# Shaping a Minibinder Against Lipoprotein LppE

The target is LppE, a lipoprotein from Mycobacterium. Its binding site is a face of beta strands bordered by loops, and the binder is a helical miniprotein of 76 residues.

Target sequence: MEARTIKVLINGSDTGHHLVDCTQVRWLWTLKTLKDDPGITAQLETGGDVVAKLVQINNLGGFTGTFGQDVTGAAQASLRNGTFTIVGTAVGWYDDKPGERSSARFEIITAC

Starting binder sequence: QRAFSVNQQLRLLKLFPKLPDKVFEFFMKNFPKNASELEKQFKEAEKFAKEDKKKIKEVKKEVKEIVEEQKKEEQQ

Here is the predicted structure of the unmutated complex.
Amino acid sequence: MEARTIKVLINGSDTGHHLVDCTQVRWLWTLKTLKDDPGITAQLETGGDVVAKLVQINNLGGFTGTFGQDVTGAAQASLRNGTFTIVGTAVGWYDDKPGERSSARFEIITAC
Amino acid sequence: QRAFSVNQQLRLLKLFPKLPDKVFEFFMKNFPKNASELEKQFKEAEKFAKEDKKKIKEVKKEVKEIVEEQKKEEQQ
């Protein structure tokens, strides 16, 4: 994994090259693309099991949407050899069908 | 201005789907990062929600609570 990058797939399609900013406060990690739009922000906790809390996707693969733990969507996360992986489903909409609630599968991979 | 915590963001995500669909989409596209943004955006959203005042009333109450919590934290 190239340093300071984040790989983001939407419905299996690579959304291109993204630089990442990773920050940690206690057990909470925030992984975000340097650009907000198009871009993502992901937050996860590492105190015990690695748990995905929030993923916000802005205009990637034509999709804008969110996963929120116990609120909308679903996701699982892991940390292995310094690499975070978050896989799940976000709820939102596609650019060509605004106002029509839809979902997208996402994969987020970064070594920070 | 202090950014919303993860728990505050999740609280908003639980709240926004209760809004009319166009207002919900506006907030999801322009997700507020802090109390000032939320206040400003909710005022804009109320223009869209005049037709469904009941749906807005409970959301507005909780929006005001979230905004006030942030303002108290900023004063400390």
């Amino acid at each position: 994994m190239e340093a300071r990058t984040i790989k983001v797939l939407i419905n299996g399609s690579d959304t291109g090259h993204h630089l990442v900013d990773c920050t940690q406060v206690r057990w909470l990690w925030t992984l975000k693309t340097l650009k907000d739009d198009p871009g993502i922000t992901a937050q996860l906790e590492t105190g015990g099991d690695v748990v995905a809390k929030l993923v916000q996707i802005n205009n990637l693969g034509g999709f804008t949407g969110t996963f929120g733990q116990d609120v909308t969507g679903a996701a699982q996360a892991s940390l292995r050899n310094g690499t975070f992986t978050i896989v799940g489903t976000a709820v939102g909409w596609y650019d060509d069908k605004p106002g029509e609630r839809s979902s997208a599968r996402f994969e987020i991979i970064t070594a920070c | 201005q202090r950014a919303f915590s993860v728990n505050q963001q999740l609280r908003l995500l639980k709240l926004f789907p209760k809004l009319p669909d166009k207002v919900f989409e506006f907030f999801m596209k322009n997700f507020p990062k802090n109390a000032s943004e939320l206040e400003k955006q909710f005022k804009e959203a109320e223009k869209f929600a005049k037709e469904d005042k009941k749906k807005i009333k409970e959301v507005k109450k909780e929006v005001k609570e979230i905004v006030e919590e942030q303002k108290k934290e900023e004063q400390q």

At the start, the binder's helix 1 lies across the strands carrying target Gln43, Leu54 and Thr66, while helix 2 meets the loop running from target Trp93 to Arg101. Every structure and outcome here is computed rather than measured. Each variant is made from the best design so far and compared with it.

## 1. E25G

Binder Glu25, in helix 2, rests against target Trp93 and Pro98 and hydrogen-bonds to the backbone of Gly99. If we introduce E25G, does predicted binding go down?

Prediction: Yes, it drops. The binder has no reliable placement, so new contacts cannot be read. Glycine probably gives up packing against the loop and makes the helix more flexible.

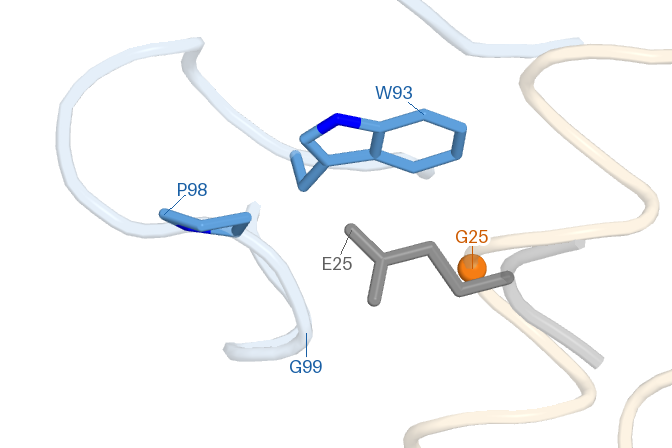
E25G beside target Trp93, Pro98 and Gly99, with the old side chain gray, the new one orange and target residues blue. Here and below, any dashes link polar atoms that lie close in one sampled model; the text counts only contacts that most of the models share.

## 2. Q9F

Binder Gln9, in helix 1, hydrogen-bonds to target Gln43 and leans on Leu54. Is Q9F predicted to strengthen or weaken binding?

Prediction: It is expected to weaken it, and the arrangement of the complex becomes uncertain. Phenylalanine cannot supply the amide's hydrogen bond, a likely cause of the loss.

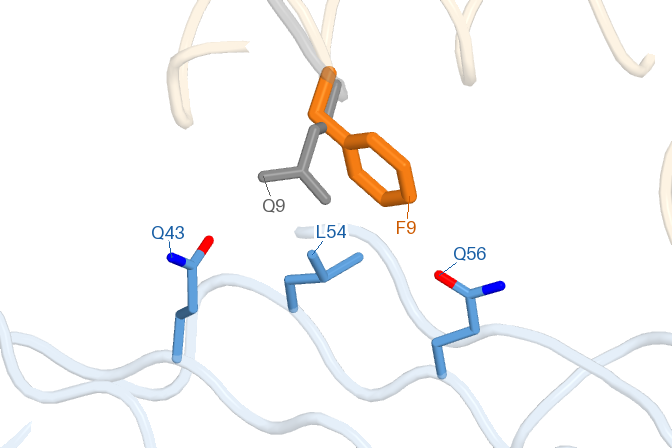
Q9F with target Gln43, Leu54 and Gln56.

## 3. L13G

Binder Leu13, one turn further along helix 1, sits against target Thr66. Would L13G tighten or loosen the modelled grip?

Prediction: Loosen it greatly. No dependable docking emerges. Removing the side chain presumably leaves a gap over the strand, and glycine may also destabilize the helix.

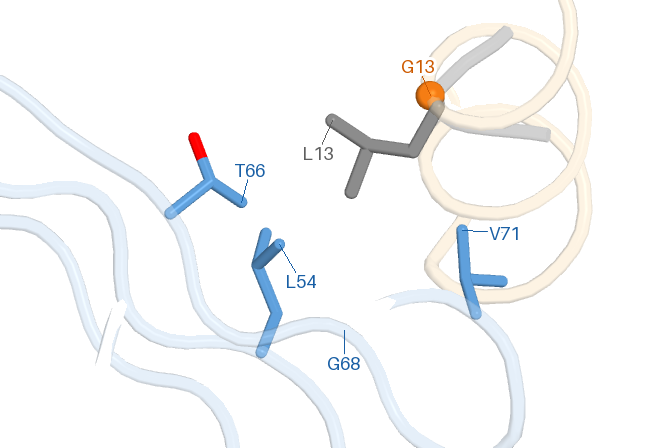
L13G with target Leu54, Thr66, Gly68 and Val71.

## 4. L19M

Binder Leu19, in the loop after helix 1, only grazes target Arg101. Is L19M expected to make a better, worse or equivalent binder?

Prediction: A worse binder, with its position on the target unresolved. So faint a contact does not explain this; leucine's branched shape may help support the binder's own fold.

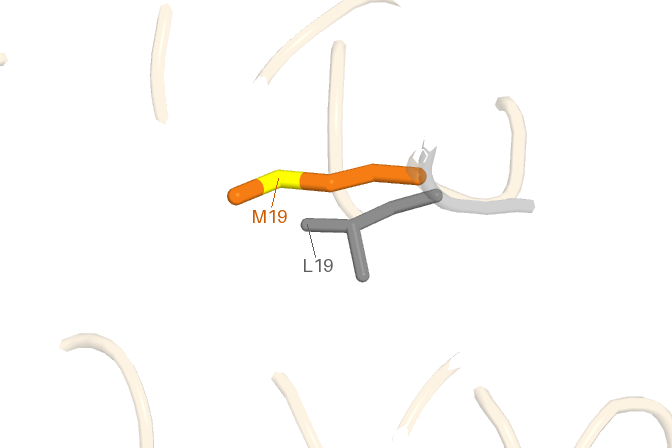
L19M, with no target residue close enough to draw.

## 5. L10V

Binder Leu10, in helix 1, covers target Gly68. True or false: L10V is predicted to bind less tightly than the best design so far.

Prediction: True. The modelled complex is too uncertain to show new contacts. Target glycine offers no side chain to meet halfway, so the shorter valine may fail to reach; it also suits helices less well.

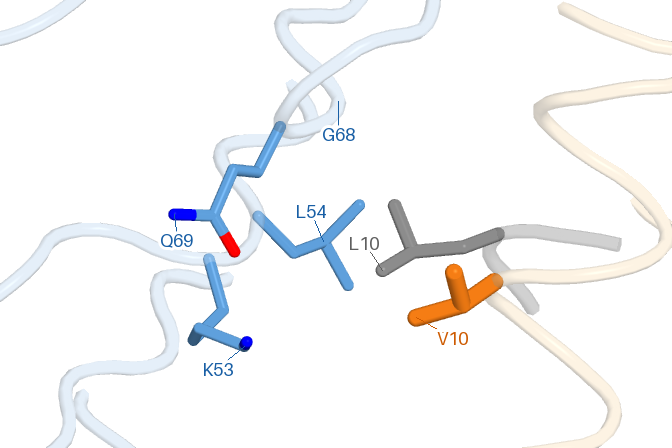
L10V with target Lys53, Leu54, Gly68 and Gln69.

## 6. E25F

Binder Glu25 touches target Trp93 and Pro98 and hydrogen-bonds to the Gly99 backbone. How does E25F compare with the best design so far in predicted affinity?

Prediction: It outperforms it, and E25F is carried forward. Phe25 nestles against target Trp93, Gly99 and Arg101, while binder Lys29 gains a salt bridge to target Asp37. A broad ring against tryptophan and arginine seems to outweigh the lost hydrogen bond.

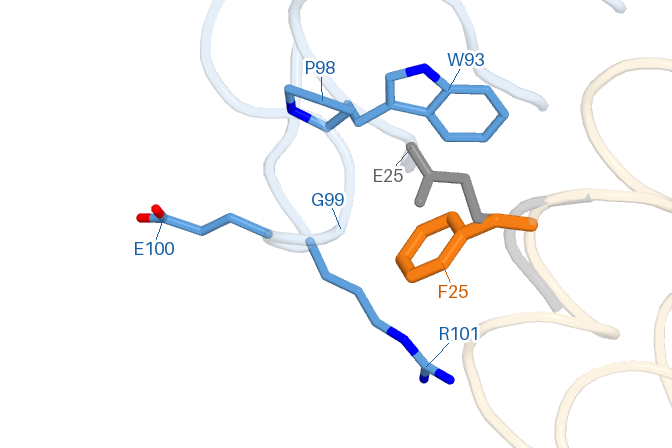
E25F with target Trp93, Pro98, Gly99, Glu100 and Arg101.

## 7. M28N

Binder Met28, in helix 2, lies against target Trp93. If we introduce M28N, does predicted binding go down?

Prediction: Yes, it drops sharply, and the binder cannot be placed with confidence. Short, polar asparagine is probably a poor replacement for a long nonpolar chain beside the tryptophan ring.

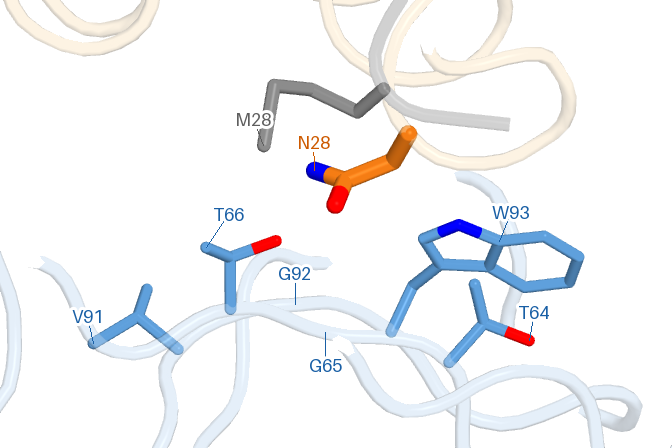
M28N with target Thr64, Gly65, Thr66, Val91, Gly92 and Trp93.

## 8. Q9Y

Binder Gln9 pairs a hydrogen bond to target Gln43 with contact to Leu54. Is Q9Y predicted to strengthen or weaken binding?

Prediction: It is expected to weaken it greatly, leaving no trustworthy picture of the contacts. Tyrosine can hydrogen-bond, but its hydroxyl sits beyond a rigid ring and probably cannot reproduce glutamine's geometry.

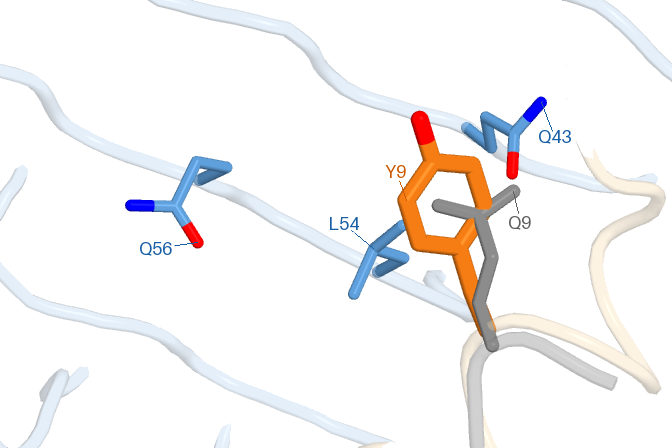
Q9Y with target Gln43, Leu54 and Gln56.

## 9. Q9G

Q9G removes the side chain with which binder Gln9 reaches target Gln43 and Leu54. Would it tighten or loosen the modelled grip?

Prediction: Loosen it by a wide margin, again without a settled placement. Since both rings and glycine lose, excess bulk alone is an unlikely explanation. The position appears to need glutamine's particular reach and hydrogen bonding.

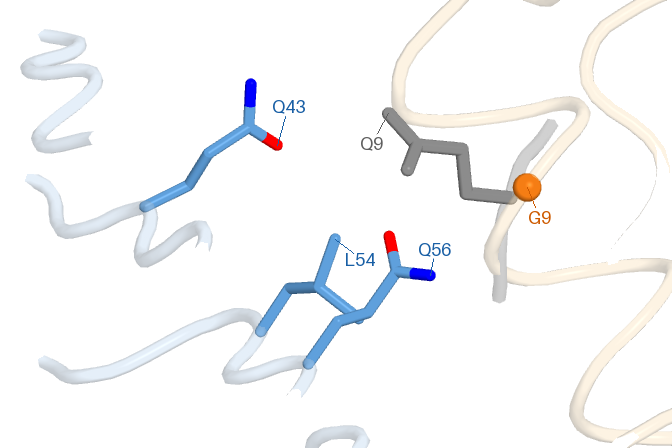
Q9G with target Gln43, Leu54 and Gln56.

## 10. L13Y

L13Y puts an aromatic ring where binder Leu13 meets target Thr66. Should we expect a better, worse or equivalent binder?

Prediction: A far worse binder, whose docking is unclear. Together with the glycine result, this suggests a space that leucine fills well and tyrosine overcrowds.

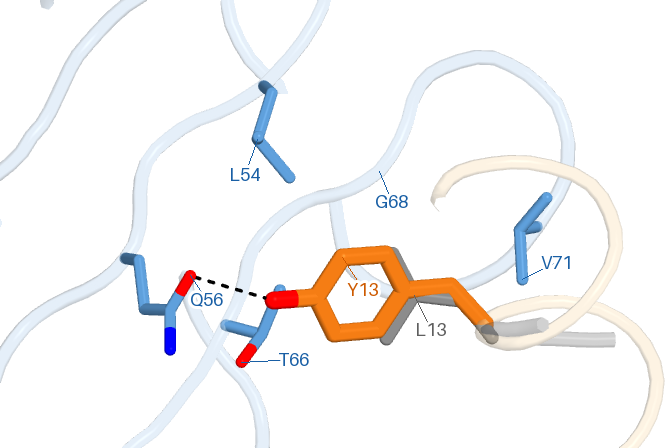
L13Y with target Leu54, Gln56, Thr66, Gly68 and Val71.

## 11. M28K

Binder Met28 offers target Trp93 a flexible, uncharged side chain. True or false: M28K is predicted to bind less tightly than the best design so far.

Prediction: True. Lys28 still contacts target Trp93, but binder Lys29 loses its salt bridge to target Asp37. Lysine's long stem may mimic methionine better than asparagine does, explaining the smaller loss, while its charge may disturb its neighbor.

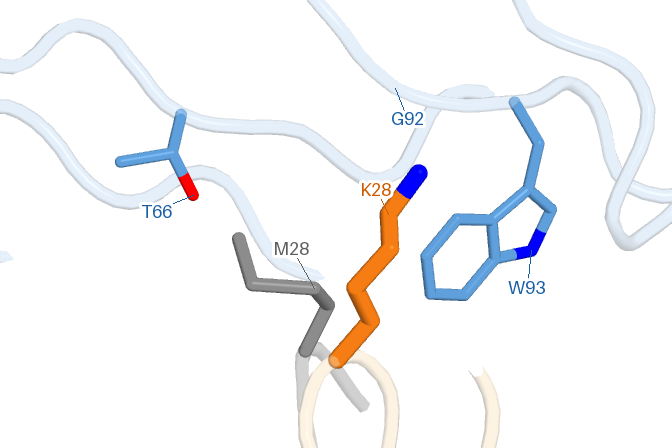
M28K with target Thr66, Gly92 and Trp93.

## 12. D21Q

Binder Asp21, in helix 2, forms a salt bridge with target Arg101. How does D21Q compare with the best design so far in predicted affinity?

Prediction: It matches it closely and is not kept. Gln21 hydrogen-bonds to the backbone of target Gly99, while the salt bridge disappears and binder Phe24 and Phe25 lose contact with target Arg101. The new bond may roughly offset those losses.

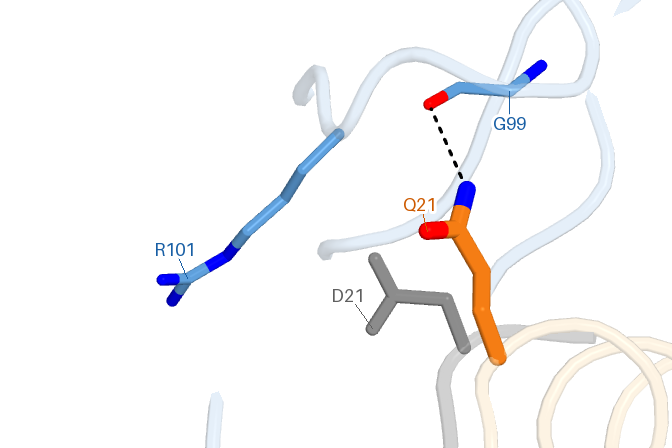
D21Q with target Gly99 and Arg101.

## 13. E62I

Binder Glu62, in helix 4, makes no lasting contact with the target. If we introduce E62I, does predicted binding go down?

Prediction: Yes, it drops steeply, and the bound arrangement becomes doubtful. Interface contacts offer no explanation. Exchanging a charge for a branched hydrophobic group may upset the binder's fold.

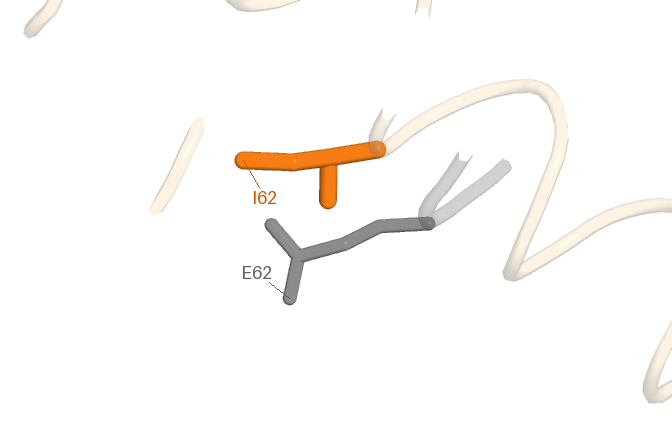
E62I, with no target residue close enough to draw.

## 14. V6Q

Binder Val6, in helix 1, tucks among target Leu28, Gln43 and Lys53. Is V6Q predicted to strengthen or weaken binding?

Prediction: It is expected to weaken it severely. The contacts of Gln6 cannot be assigned reliably, but a longer polar side chain probably fits badly where compact valine meets the target's leucine.

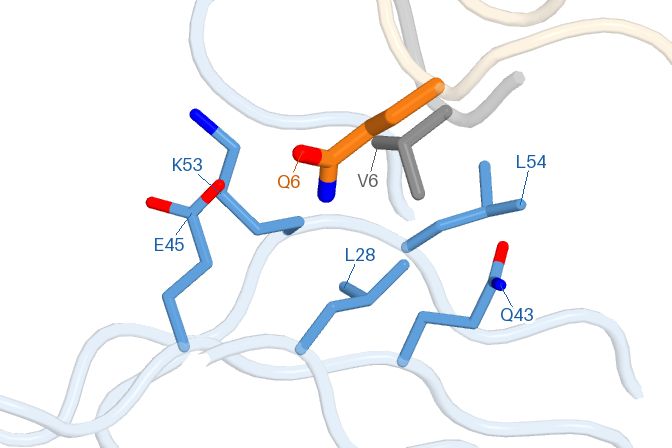
V6Q, laid onto the earlier design's pose, with target Leu28, Gln43, Glu45, Lys53 and Leu54.

## 15. F24D

Binder Phe24, in helix 2, rests on target Arg101. Would F24D tighten or loosen the modelled grip?

Prediction: Likely neither, so Phe24 stays. Asp24 forms a salt bridge with target Arg101, while binder Lys29 loses its bridge to target Asp37. Arginine can partner either a ring or an acid, and the changes appear to balance.

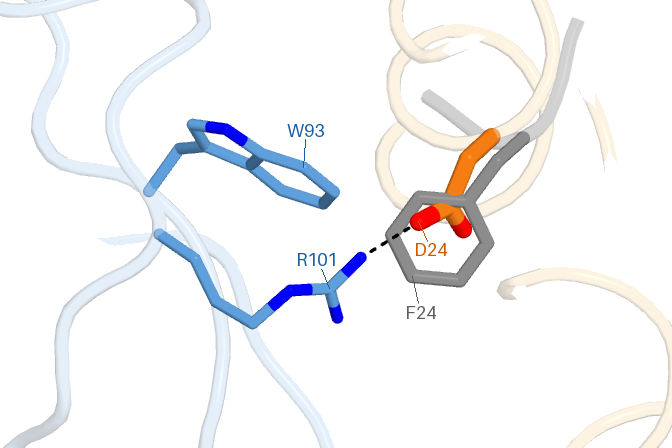
F24D with target Trp93 and Arg101.

## 16. P17Q

Binder Pro17, late in helix 1, lightly brushes target Arg101. Is P17Q expected to make a better, worse or equivalent binder?

Prediction: A far better binder, and P17Q joins E25F. Gln17 lies against target Val71 and hydrogen-bonds to its backbone. Binder Leu13 also gains contact with Val71, and binder Met28 with target Gly65. In exchange, binder Val6 leaves target Lys53, binder Phe31 leaves target Gln56, and binder Lys33 loses its salt bridge to target Asp36. Replacing proline may relax the helix and let the binder settle toward the Val71 loop.

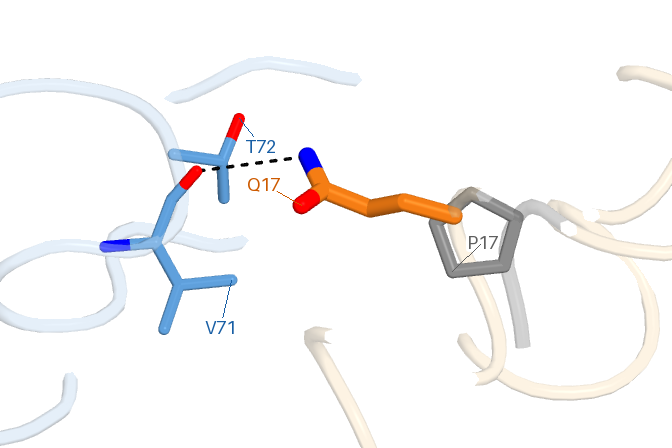
P17Q with target Val71 and Thr72.

## 17. V63S

Binder Val63, in helix 4, has no persistent target contact. True or false: V63S is predicted to bind less tightly than the best design so far.

Prediction: False; computed binding is tighter, and V63S is carried forward. Ser63 makes no steady contact either, so the interface does not explain the gain. An indirect effect on the binder's helices is possible.

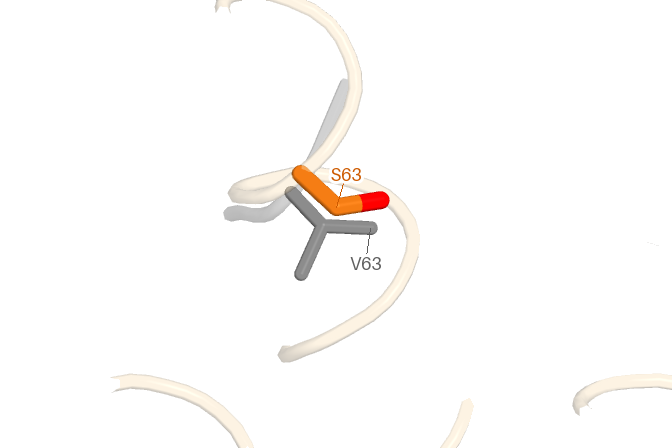
V63S, with no target residue close enough to draw.

## 18. L13Q

Binder Leu13 now touches both target Thr66 and Val71. How does L13Q compare with the best design so far in predicted affinity?

Prediction: It falls far short. Gln13 only skims target Leu54, Thr66, Gly68, Val71 and Thr72, and binder Met28 loses contact with target Gly65. Glutamine is near leucine in size, so nonpolar character and shape probably matter as well as volume.

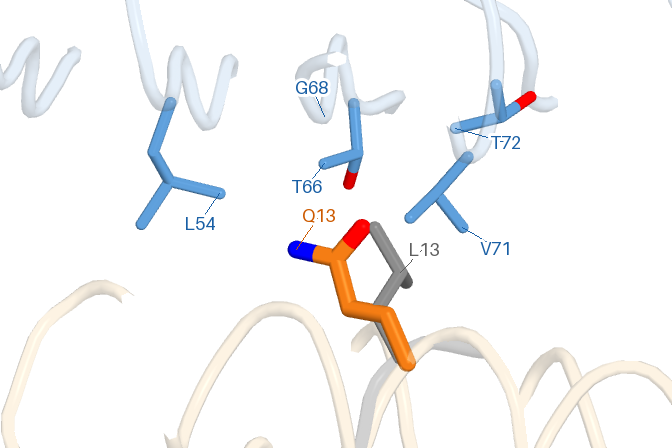
L13Q with target Leu54, Thr66, Gly68, Val71 and Thr72.

## The resulting design

The best design overall is E25F/P17Q/V63S. It is predicted to bind far better than the start, with a confidently modelled interface.

Final binder sequence: QRAFSVNQQLRLLKLFQKLPDKVFFFFMKNFPKNASELEKQFKEAEKFAKEDKKKIKEVKKESKEIVEEQKKEEQQ

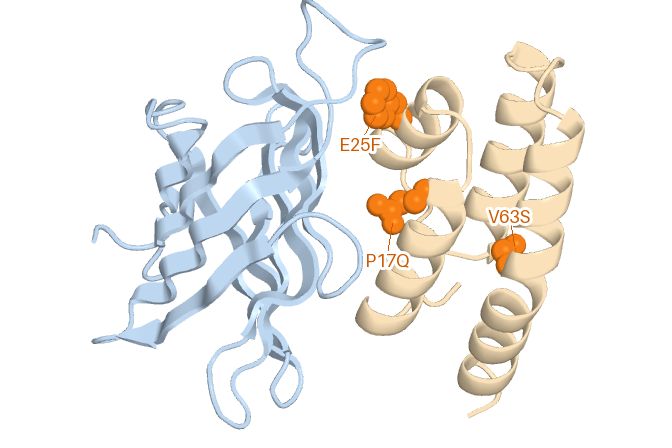
The whole final complex, with the target pale blue, the binder pale orange and side chains that differ from the start as orange spheres.

## What LppE wants from a binder

Along binder helix 1, the predictions favor closely fitted aliphatic side chains around a polar anchor. Val6 meets target Leu28 and Gln43, Leu10 covers target Lys53, Gly68 and Val71, and Leu13 meets target Thr66 and Val71. The anchor is Gln9, hydrogen-bonded to target Gln43. Glutamine is also strongly favored over proline at binder position 17. Its own contact with target Val71 is not among the final design's steady ones, where binder Lys14 touches that residue, so the benefit may lie partly in helix shape.

Along binder helix 2, the predictions favor an aromatic ring at 25 and methionine at 28 against target Trp93, with binder Lys29 touching that ring and bridging to target Asp37. Binder positions 21 and 24, near target Arg101, are more tolerant: glutamine at 21 or aspartate at 24 serves about equally well.

The predictions disfavor glycine at binder positions 9, 13 and 25, rings at 9 and 13, shortening Leu10, and polar or charged replacements for Val6, Leu13 and Met28. They also favor Leu19, Glu62 and Ser63 over the alternatives tried, so binder residues with little or no target contact should not be assumed free to change.